# Side-chain edits in a minibinder against an Activator of Hsp90 ATPase homologue 1/2-like domain

Target sequence: MKSLKQTYIINAPVKEVWKALTDPKYIEGWGAGKCVMDEKEGTNFSLWGESIWGRNTKVVSGKLLIQDWYSDETPKWKSPSIVTFELVEENGNTKLDLTQENIPEKDFQNIFDGWKDYYVGPLKAFVESKN

Starting binder: MREMEEFFERQRARFARMLPGSDREKLEYLLELARRLYEEAMRGDGREIYREIIEYARKEFPEEAYRSVRLQLKRMWYYLLAARARRQ

In silico complex, binder last:
């Protein structure tokens, strides 16, 4: 099992970045397809029409989101990976620290690259284009 | 141009990891279809080619590989649609 860590500087207020993680309209806007998401701790979520799913395990609005993650790339009953988003606002910009733990070795590189290509990368472009 | 070529090279590597060691002809055909998806999504929405790729993958790959390819194609297609919408 492997872990990853990535840091992004997003030229948008933390409130906008938080919406992009937790508001279905924003999530669909940056490209995560049909989704179910609520920023309430303990709730289930899904992205890309149930191809990725899990549970919001810790929520501190605008600061911290921890999720259990499952995907079509892994059997449904295996242990989840754990994804953590930490946000800090600095001078109107947002520093987003992403970690993911408990990643199967065979999937690591595709998952690592996928965060930039299909999640945080598109998310960054989306919120920056709004203002 | 250069950024998009780098994107497709990463997708080639990603698909190759999903389809280890076996059917190079199927991998190359899948990549050809993915390039058509890009062109159609940028021009319109690419729904028809997306459906064709999903059907191809369902028929040609074992279930585990199909699920991984399906996830990747969904993410690619939605990414392209979102990118086009921002460009408009």
């Amino acid at each position: 099992m492997k872990s990853l860590k990535q840091t992004y500087i997003i030229n948008a207020p933390v409130k906008e970045v938080w919406k992009a993680l937790t508001d279905p309209k924003y999530i669909e806007g940056w490209g995560a397809g049909k989704c179910v998401m609520d920023e309430k701790e303990g709730t289930n979520f899904s992205l890309w029409g149930e191809s990725i799913w899990g549970r919001n395990t810790k929520v501190v609005s605008g600061k911290l989101l921890i999720q259990d993650w499952y995907s079509d790339e892994t059997p449904k009953w295996k242990s989840p990976s754990i994804v953590t988003f930490e946000l800090v606002e600095e001078n109107g910009n947002t520093k987003l620290d992403l970690t993911q733990e408990n990643i199967p070795e065979k999937d690591f590189q595709n998952i690592f690259d996928g965060w930039k290509d299909y999640y945080v990368g598109p998310l960054k472009a989306f919120v920056e284009s709004k203002n | 141009m250069r950024e998009m070529e780098e994107f497709f090279e990463r997708q080639r590597a990603r698909f190759a990891r999903m389809l280890p060691g076996s059917d190079r002809e199927k991998l190359e055909y899948l990549l050809e279809l993915a390039r058509r998806l890009y062109e159609e999504a940028m021009r319109g929405d690419g729904r028809e080619i997306y459906r064709e790729i999903i059907e191809y993958a369902r028929k040609e790959f074992p279930e585990e590989a199909y699920r991984s390819v399906r996830l990747q194609l969904k993410r690619m297609w939605y990414y392209l649609l979102a990118a086009r919408a921002r460009r408009q």

The target was an Activator of Hsp90 ATPase homologue 1/2-like C-terminal domain-containing protein from Bacteria candidate phyla. All structures and binding effects described here came from computation, not experiment.

The 88-residue minibinder engaged the site through two helices. Helix 1 faced a polar stretch of the target comprising Q109, N110, D113 and D117. Helix 4 ran from target D72 and E73, past S51 and W48, to W30, P122 and A125. Both helices reached target Y118. Each design was compared with the reference, meaning the best design up to that point.

## Helix 1 at target N110 and D117

Variant R14->H behaved in the model as an improved binder. In helix 1, R14 had formed a salt bridge with target D117 and a backbone hydrogen bond involving target N110. H14 hydrogen-bonded to both residues and lay against target D113, so a compact ring that can donate and accept hydrogen bonds may suit this polar patch. Binder S68 also gained a hydrogen bond to target E73, while binder K74 lost its hydrogen bonds. The edit was carried forward.

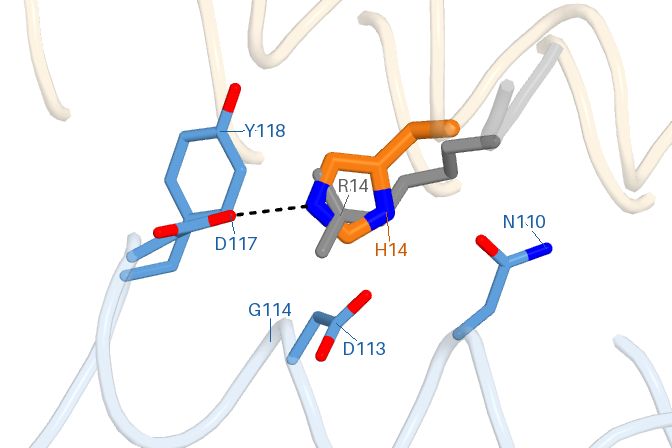
R14->H near target N110, D113 and D117, with the old side chain in gray, the new one in orange and target residues in blue. Only one of the repeated predictions is pictured each time, with dashes for its possible hydrogen bonds; the text goes by what most predictions agree on, which may be fewer bonds.

## Helix 4 along target W48 and Y118

The model suggested that R75->M left affinity about where it was. Methionine rested against target W48 and Y118 just as arginine had, implying that these rings needed a long aliphatic chain more than a charge. The reference was unchanged.

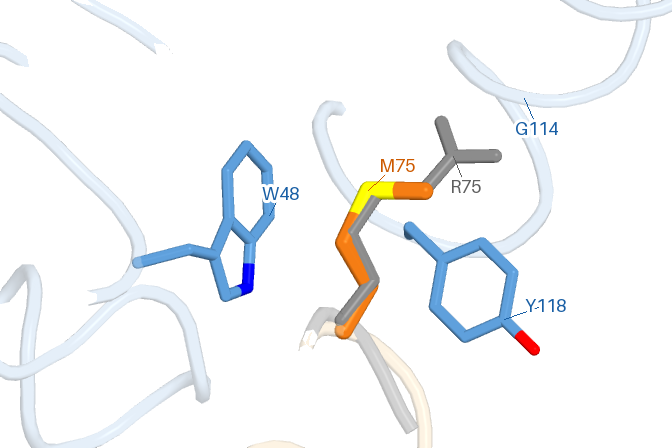
R75->M with target W48, G114 and Y118.

For mutant Y78->R/R86->G, predicted binding was diminished. Binder Y78 had covered target G33, K34 and W48; arginine added a hydrogen bond to the G33 backbone but lost K34. Near the end of helix 4, glycine gave up the hydrogen bond from R86 to the backbone of target G29 and made no lasting contact. Either edit could have been responsible.

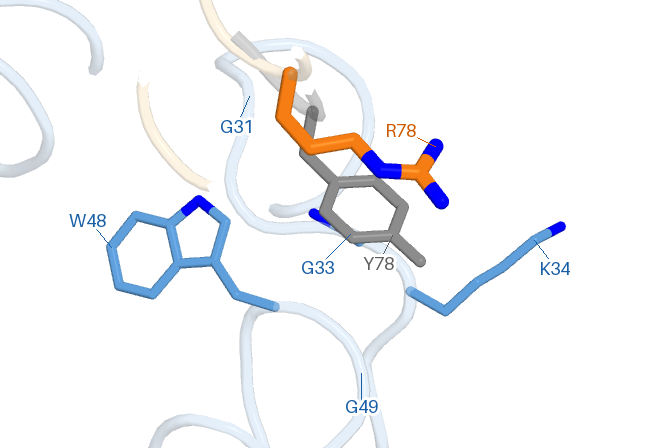
Y78->R with target G33, K34 and W48.

With Y78->F/A82->G, computed affinity was far lower than that of the reference. Phenylalanine retained target G33 and W48 but not K34. Binder A82 had only grazed target residues 28 to 31, and glycine kept just a faint contact with G29. These small differences did not explain so large a drop, although glycine may have weakened the helix.

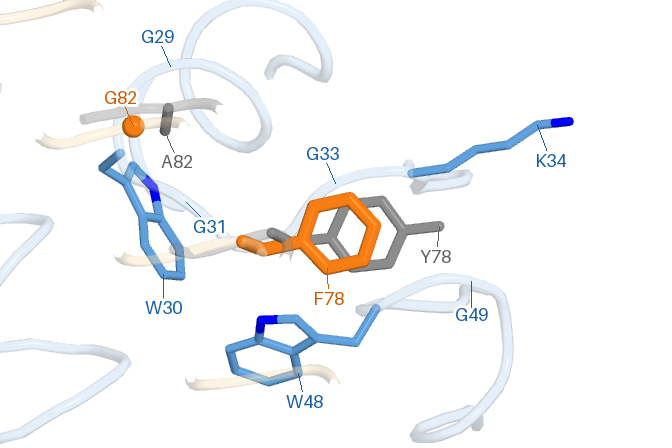
Y78->F/A82->G with target G29, W30, G33, K34 and W48.

Variant Y78->W/R86->Q was predicted to be roughly equivalent to the reference. Tryptophan kept the contacts of tyrosine and added a hydrogen bond to the backbone of target G33. Glutamine preserved the bond to target G29 and also met target F126. The extra contacts brought no evident benefit, and neither edit was retained.

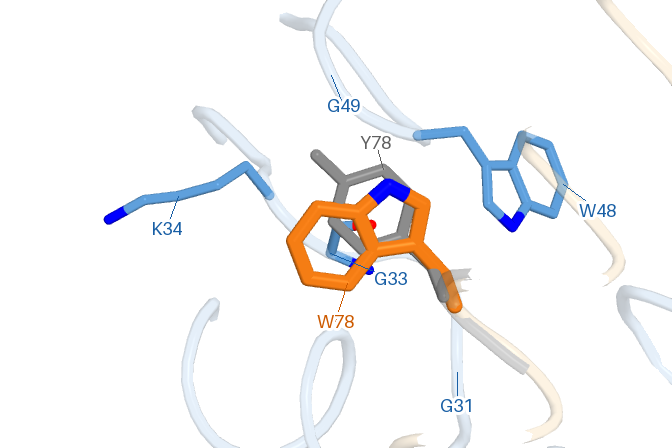
Y78->W with target G33, K34 and W48.

The model indicated that R75->M/Y78->G raised affinity. M75 again lay against target W48 and Y118, whereas G78 abandoned the tyrosine's contacts and merely brushed target G31. Binder K74 settled against target W48, and binder H14 gained contact with target Y118 and a backbone hydrogen bond involving N110. Because R75->M alone had been neutral, the gain probably came from Y78->G or from the pairing. Removing the ring may have let the helices seat more favorably. This design became the reference.

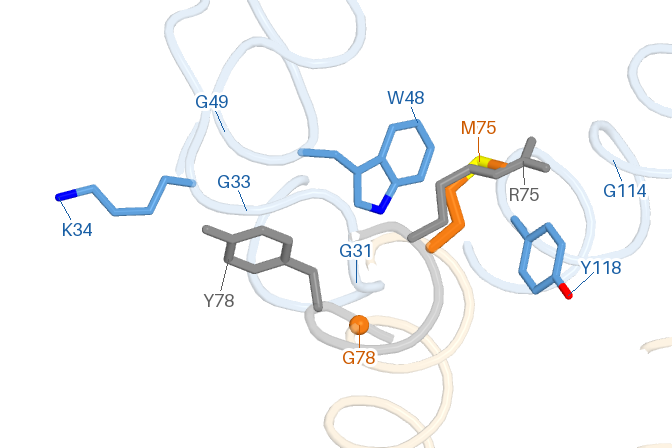
Y78->G/R75->M with target G31, G33, W48 and Y118.

In mutant Q72->I/G78->Q, modelled binding was greatly diminished. Binder Q72 had lain against target Y118 and hydrogen-bonded to it; isoleucine, which cannot form that bond, hardly reached the ring. Q78 added contact with target W48, but binder H14 lost its hold on target D117 and Y118. The lost polar contacts and the restored bulk at position 78 were both plausible causes.

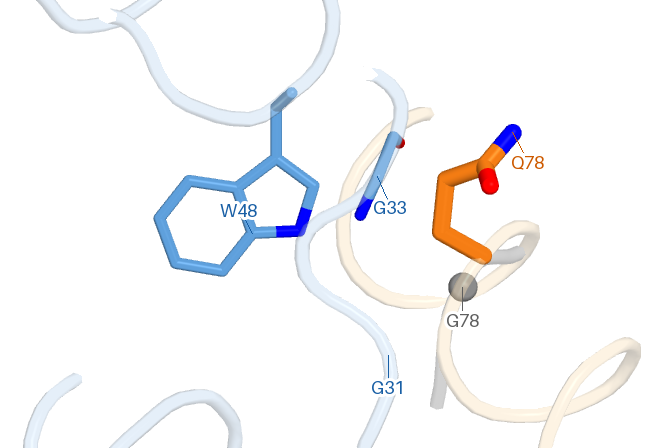
G78->Q with target G31, G33 and W48.

## Helix 1 at target Q109 to D117

For R17->E, predicted affinity fell far below that of the reference. Binder R17 had lain along target Q109 and N110, with a hydrogen bond to N110 and a salt bridge to target D113. Glutamate kept only marginal contact with Q109 and N110. As a single edit, this showed the position's importance directly, and the likely cause was the exchange of a salt bridge for a like charge near D113.

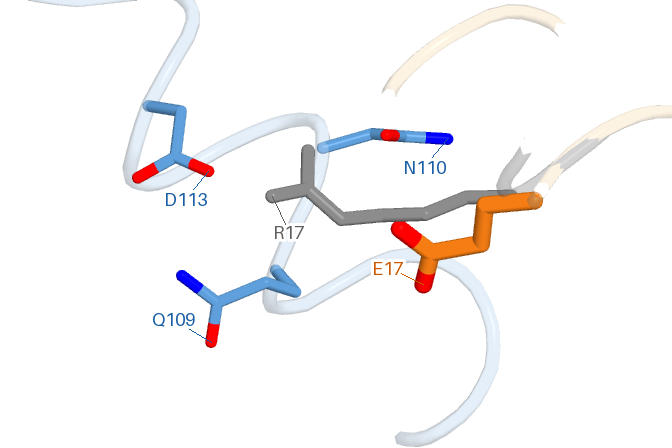
R17->E with target Q109, N110 and D113.

Variant H14->Y/R17->L behaved as a compromised binder in the model. Tyrosine kept the hydrogen bond to target D117 and traded those with N110 for bonds to the backbone of target D113 and G114. Leucine touched N110 but supplied neither the hydrogen bond nor the salt bridge of arginine. The result was consistent with a need for R17, though the effect of Y14 could not be separated.

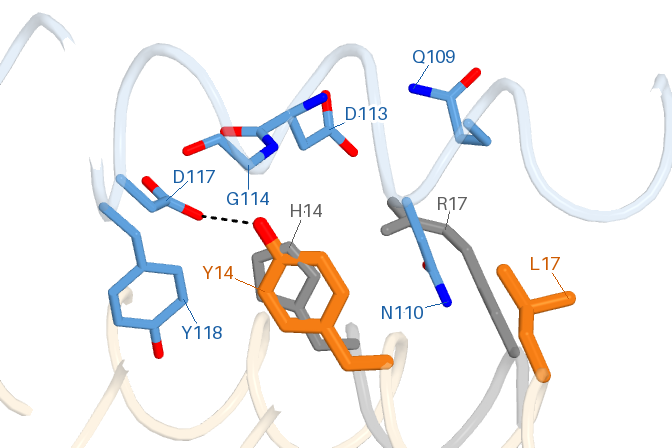
H14->Y/R17->L with target N110, D113, G114 and D117.

## Helix 4 from target W30 to E73

The model suggested that G78->F/R86->V lowered affinity. Where glycine had left space, phenylalanine contacted target G33 and W48. Valine lost the contact of R86 with target A125, and binder A82 and H14 came away from target W30 and Y118, respectively. A ring at position 78 may have shifted the binder, but the shorter side chain at 86 could also have contributed.

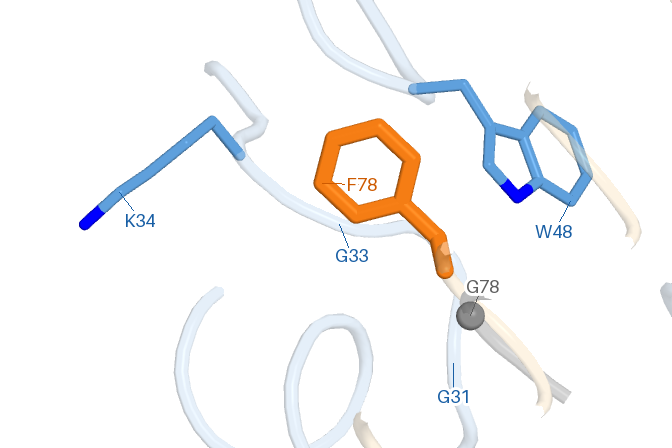
G78->F with target G31, G33 and W48.

For mutant R10->L/L71->R, computed binding was weakened. In helix 1, leucine reduced the salt bridge between R10 and target D117 to simple contact. In helix 4, R71 gained a salt bridge with target E73 but lost the contacts of L71 with target S51 and I52. The new charge pair apparently did not compensate for the combined losses.

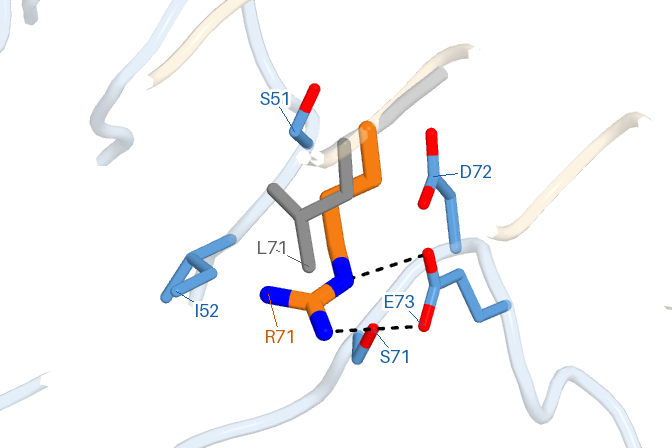
L71->R with target S51, I52 and E73.

With Y79->H, predicted affinity was lower than that of the reference. Binder Y79 had rested against target Y118 and P122, whereas histidine only skimmed these and neighboring residues. This aromatic and proline surface probably favored the larger, less polar ring.

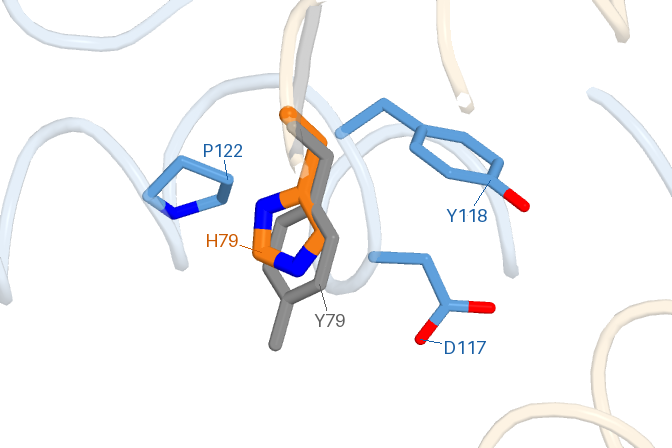
Y79->H with target D117, Y118 and P122.

Variant K74->I was modelled as about equivalent to the reference. Isoleucine retained the lysine's contact with target W48 and dropped its hydrogen bond to target S51. That bond therefore seemed dispensable when a sizeable nonpolar side chain covered W48. The reference kept K74.

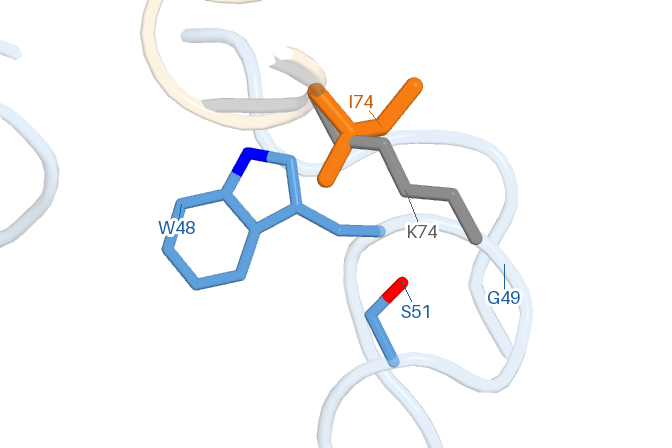
K74->I with target W48, G49 and S51.

## Around target Y118

The model indicated that Q11->N/M76->Y left affinity much lower than before. In helix 1, asparagine preserved the hydrogen bond from Q11 to target Y118. In helix 4, tyrosine, like methionine, made only glancing contact with that ring. Binder F7 gained contact with Y118 and binder Y79 lost it, hinting at a rearrangement, but the contacts did not account for the size of the drop.

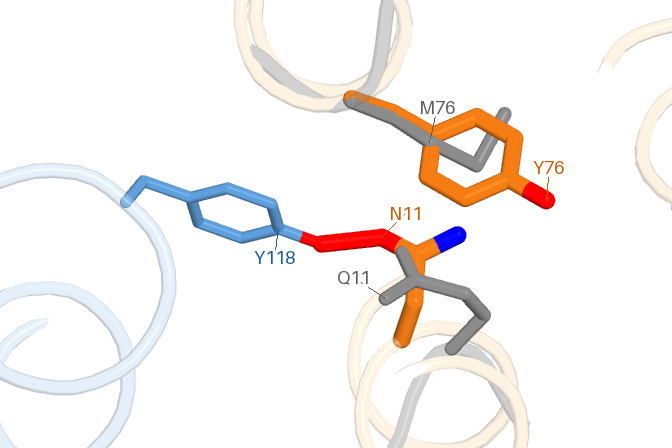
Q11->N/M76->Y with target Y118.

In mutant Q11->T/P20->K, predicted binding was enhanced. Threonine gave up the hydrogen bond to target Y118 and scarcely touched it, while binder M76 now lay against the ring. Position 20, in a binder loop, had no sustained target contact as either proline or lysine. The shorter residue at 11 may have made room for M76, or the loop edit may have acted indirectly. Both edits were carried forward.

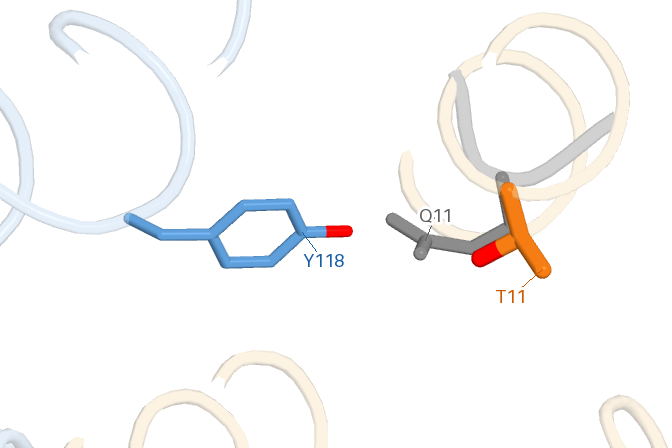
Q11->T with target Y118.

## The target W48 and S51 edge

For I49->E/K74->T, computed affinity was far below that of the new reference. Threonine still touched target W48 but lost the lysine's hydrogen bonds to the W48 backbone and target S51. Binder position 49, in helix 3, made no lasting target contact before or after. Replacing a hydrophobic residue there with a charge may have disturbed the binder's own fold.

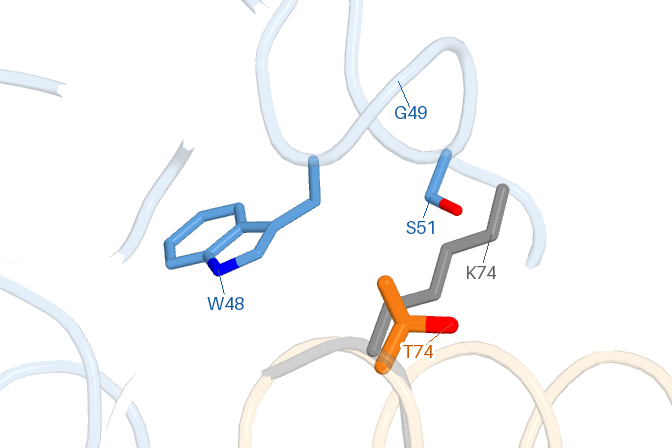
K74->T with target W48, G49 and S51.

Variant K74->T/A85->R behaved in the model as a weaker binder. T74 lost the same hydrogen bonds, while R85 reached the backbone of target E28, where alanine had made no stable contact. Both designs containing T74 had fared worse, yet I74 had been tolerated in an earlier reference. Threonine's smaller nonpolar surface may thus have mattered more than the lost bonds, although it was never tested alone.

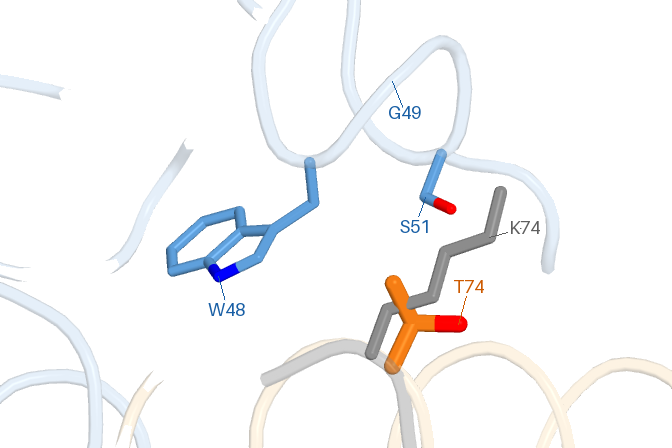
K74->T with target W48, G49 and S51.

## The final complex

The best design overall carried Q11->T/R14->H/P20->K/R75->M/Y78->G. It was predicted to bind far better than the starting binder, and its interface was modelled with confidence.

Final binder: MREMEEFFERTRAHFARMLKGSDREKLEYLLELARRLYEEAMRGDGREIYREIIEYARKEFPEEAYRSVRLQLKMMWGYLLAARARRQ

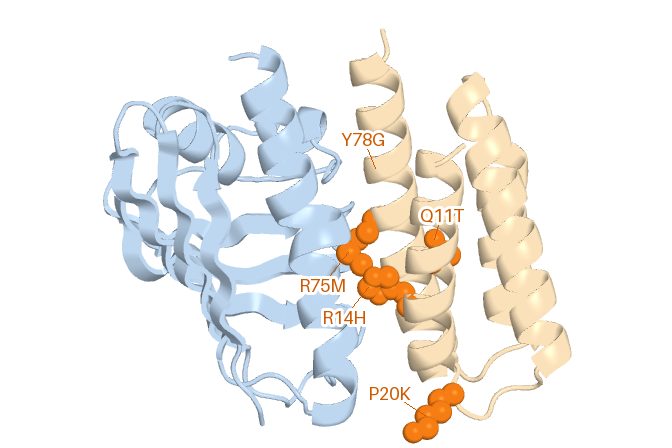
The whole final complex, with the target in pale blue, the binder in pale orange and side chains that differ from the start as orange spheres.

## What the target favored

On helix 1, the predictions favored polar and basic side chains facing target N110, D113 and D117. Arginine at binder position 17 had the clearest support, and histidine outperformed arginine at 14. R10 supplied a salt bridge to D117, though it was never edited alone.

On helix 4, they favored covering target W48 and Y118 with long aliphatic chains at 74 and 75 and tyrosine at 79, while keeping L71 against target I52 and a hydrogen bond from Q72 to Y118. Charge appeared optional at 74 and 75. Binder E64 and R70 formed salt bridges with target K106 and D72 but went untested. The best design had small residues at 11 and 78, each introduced alongside another edit, so more contact was not always better.

The predictions argued most directly against an acid at 17 and histidine at 79. On the weaker evidence of paired edits, they also disfavored restoring bulk at 78, threonine at 74, tyrosine at 76, glycine at 82, short side chains at 86 and a charge at 49.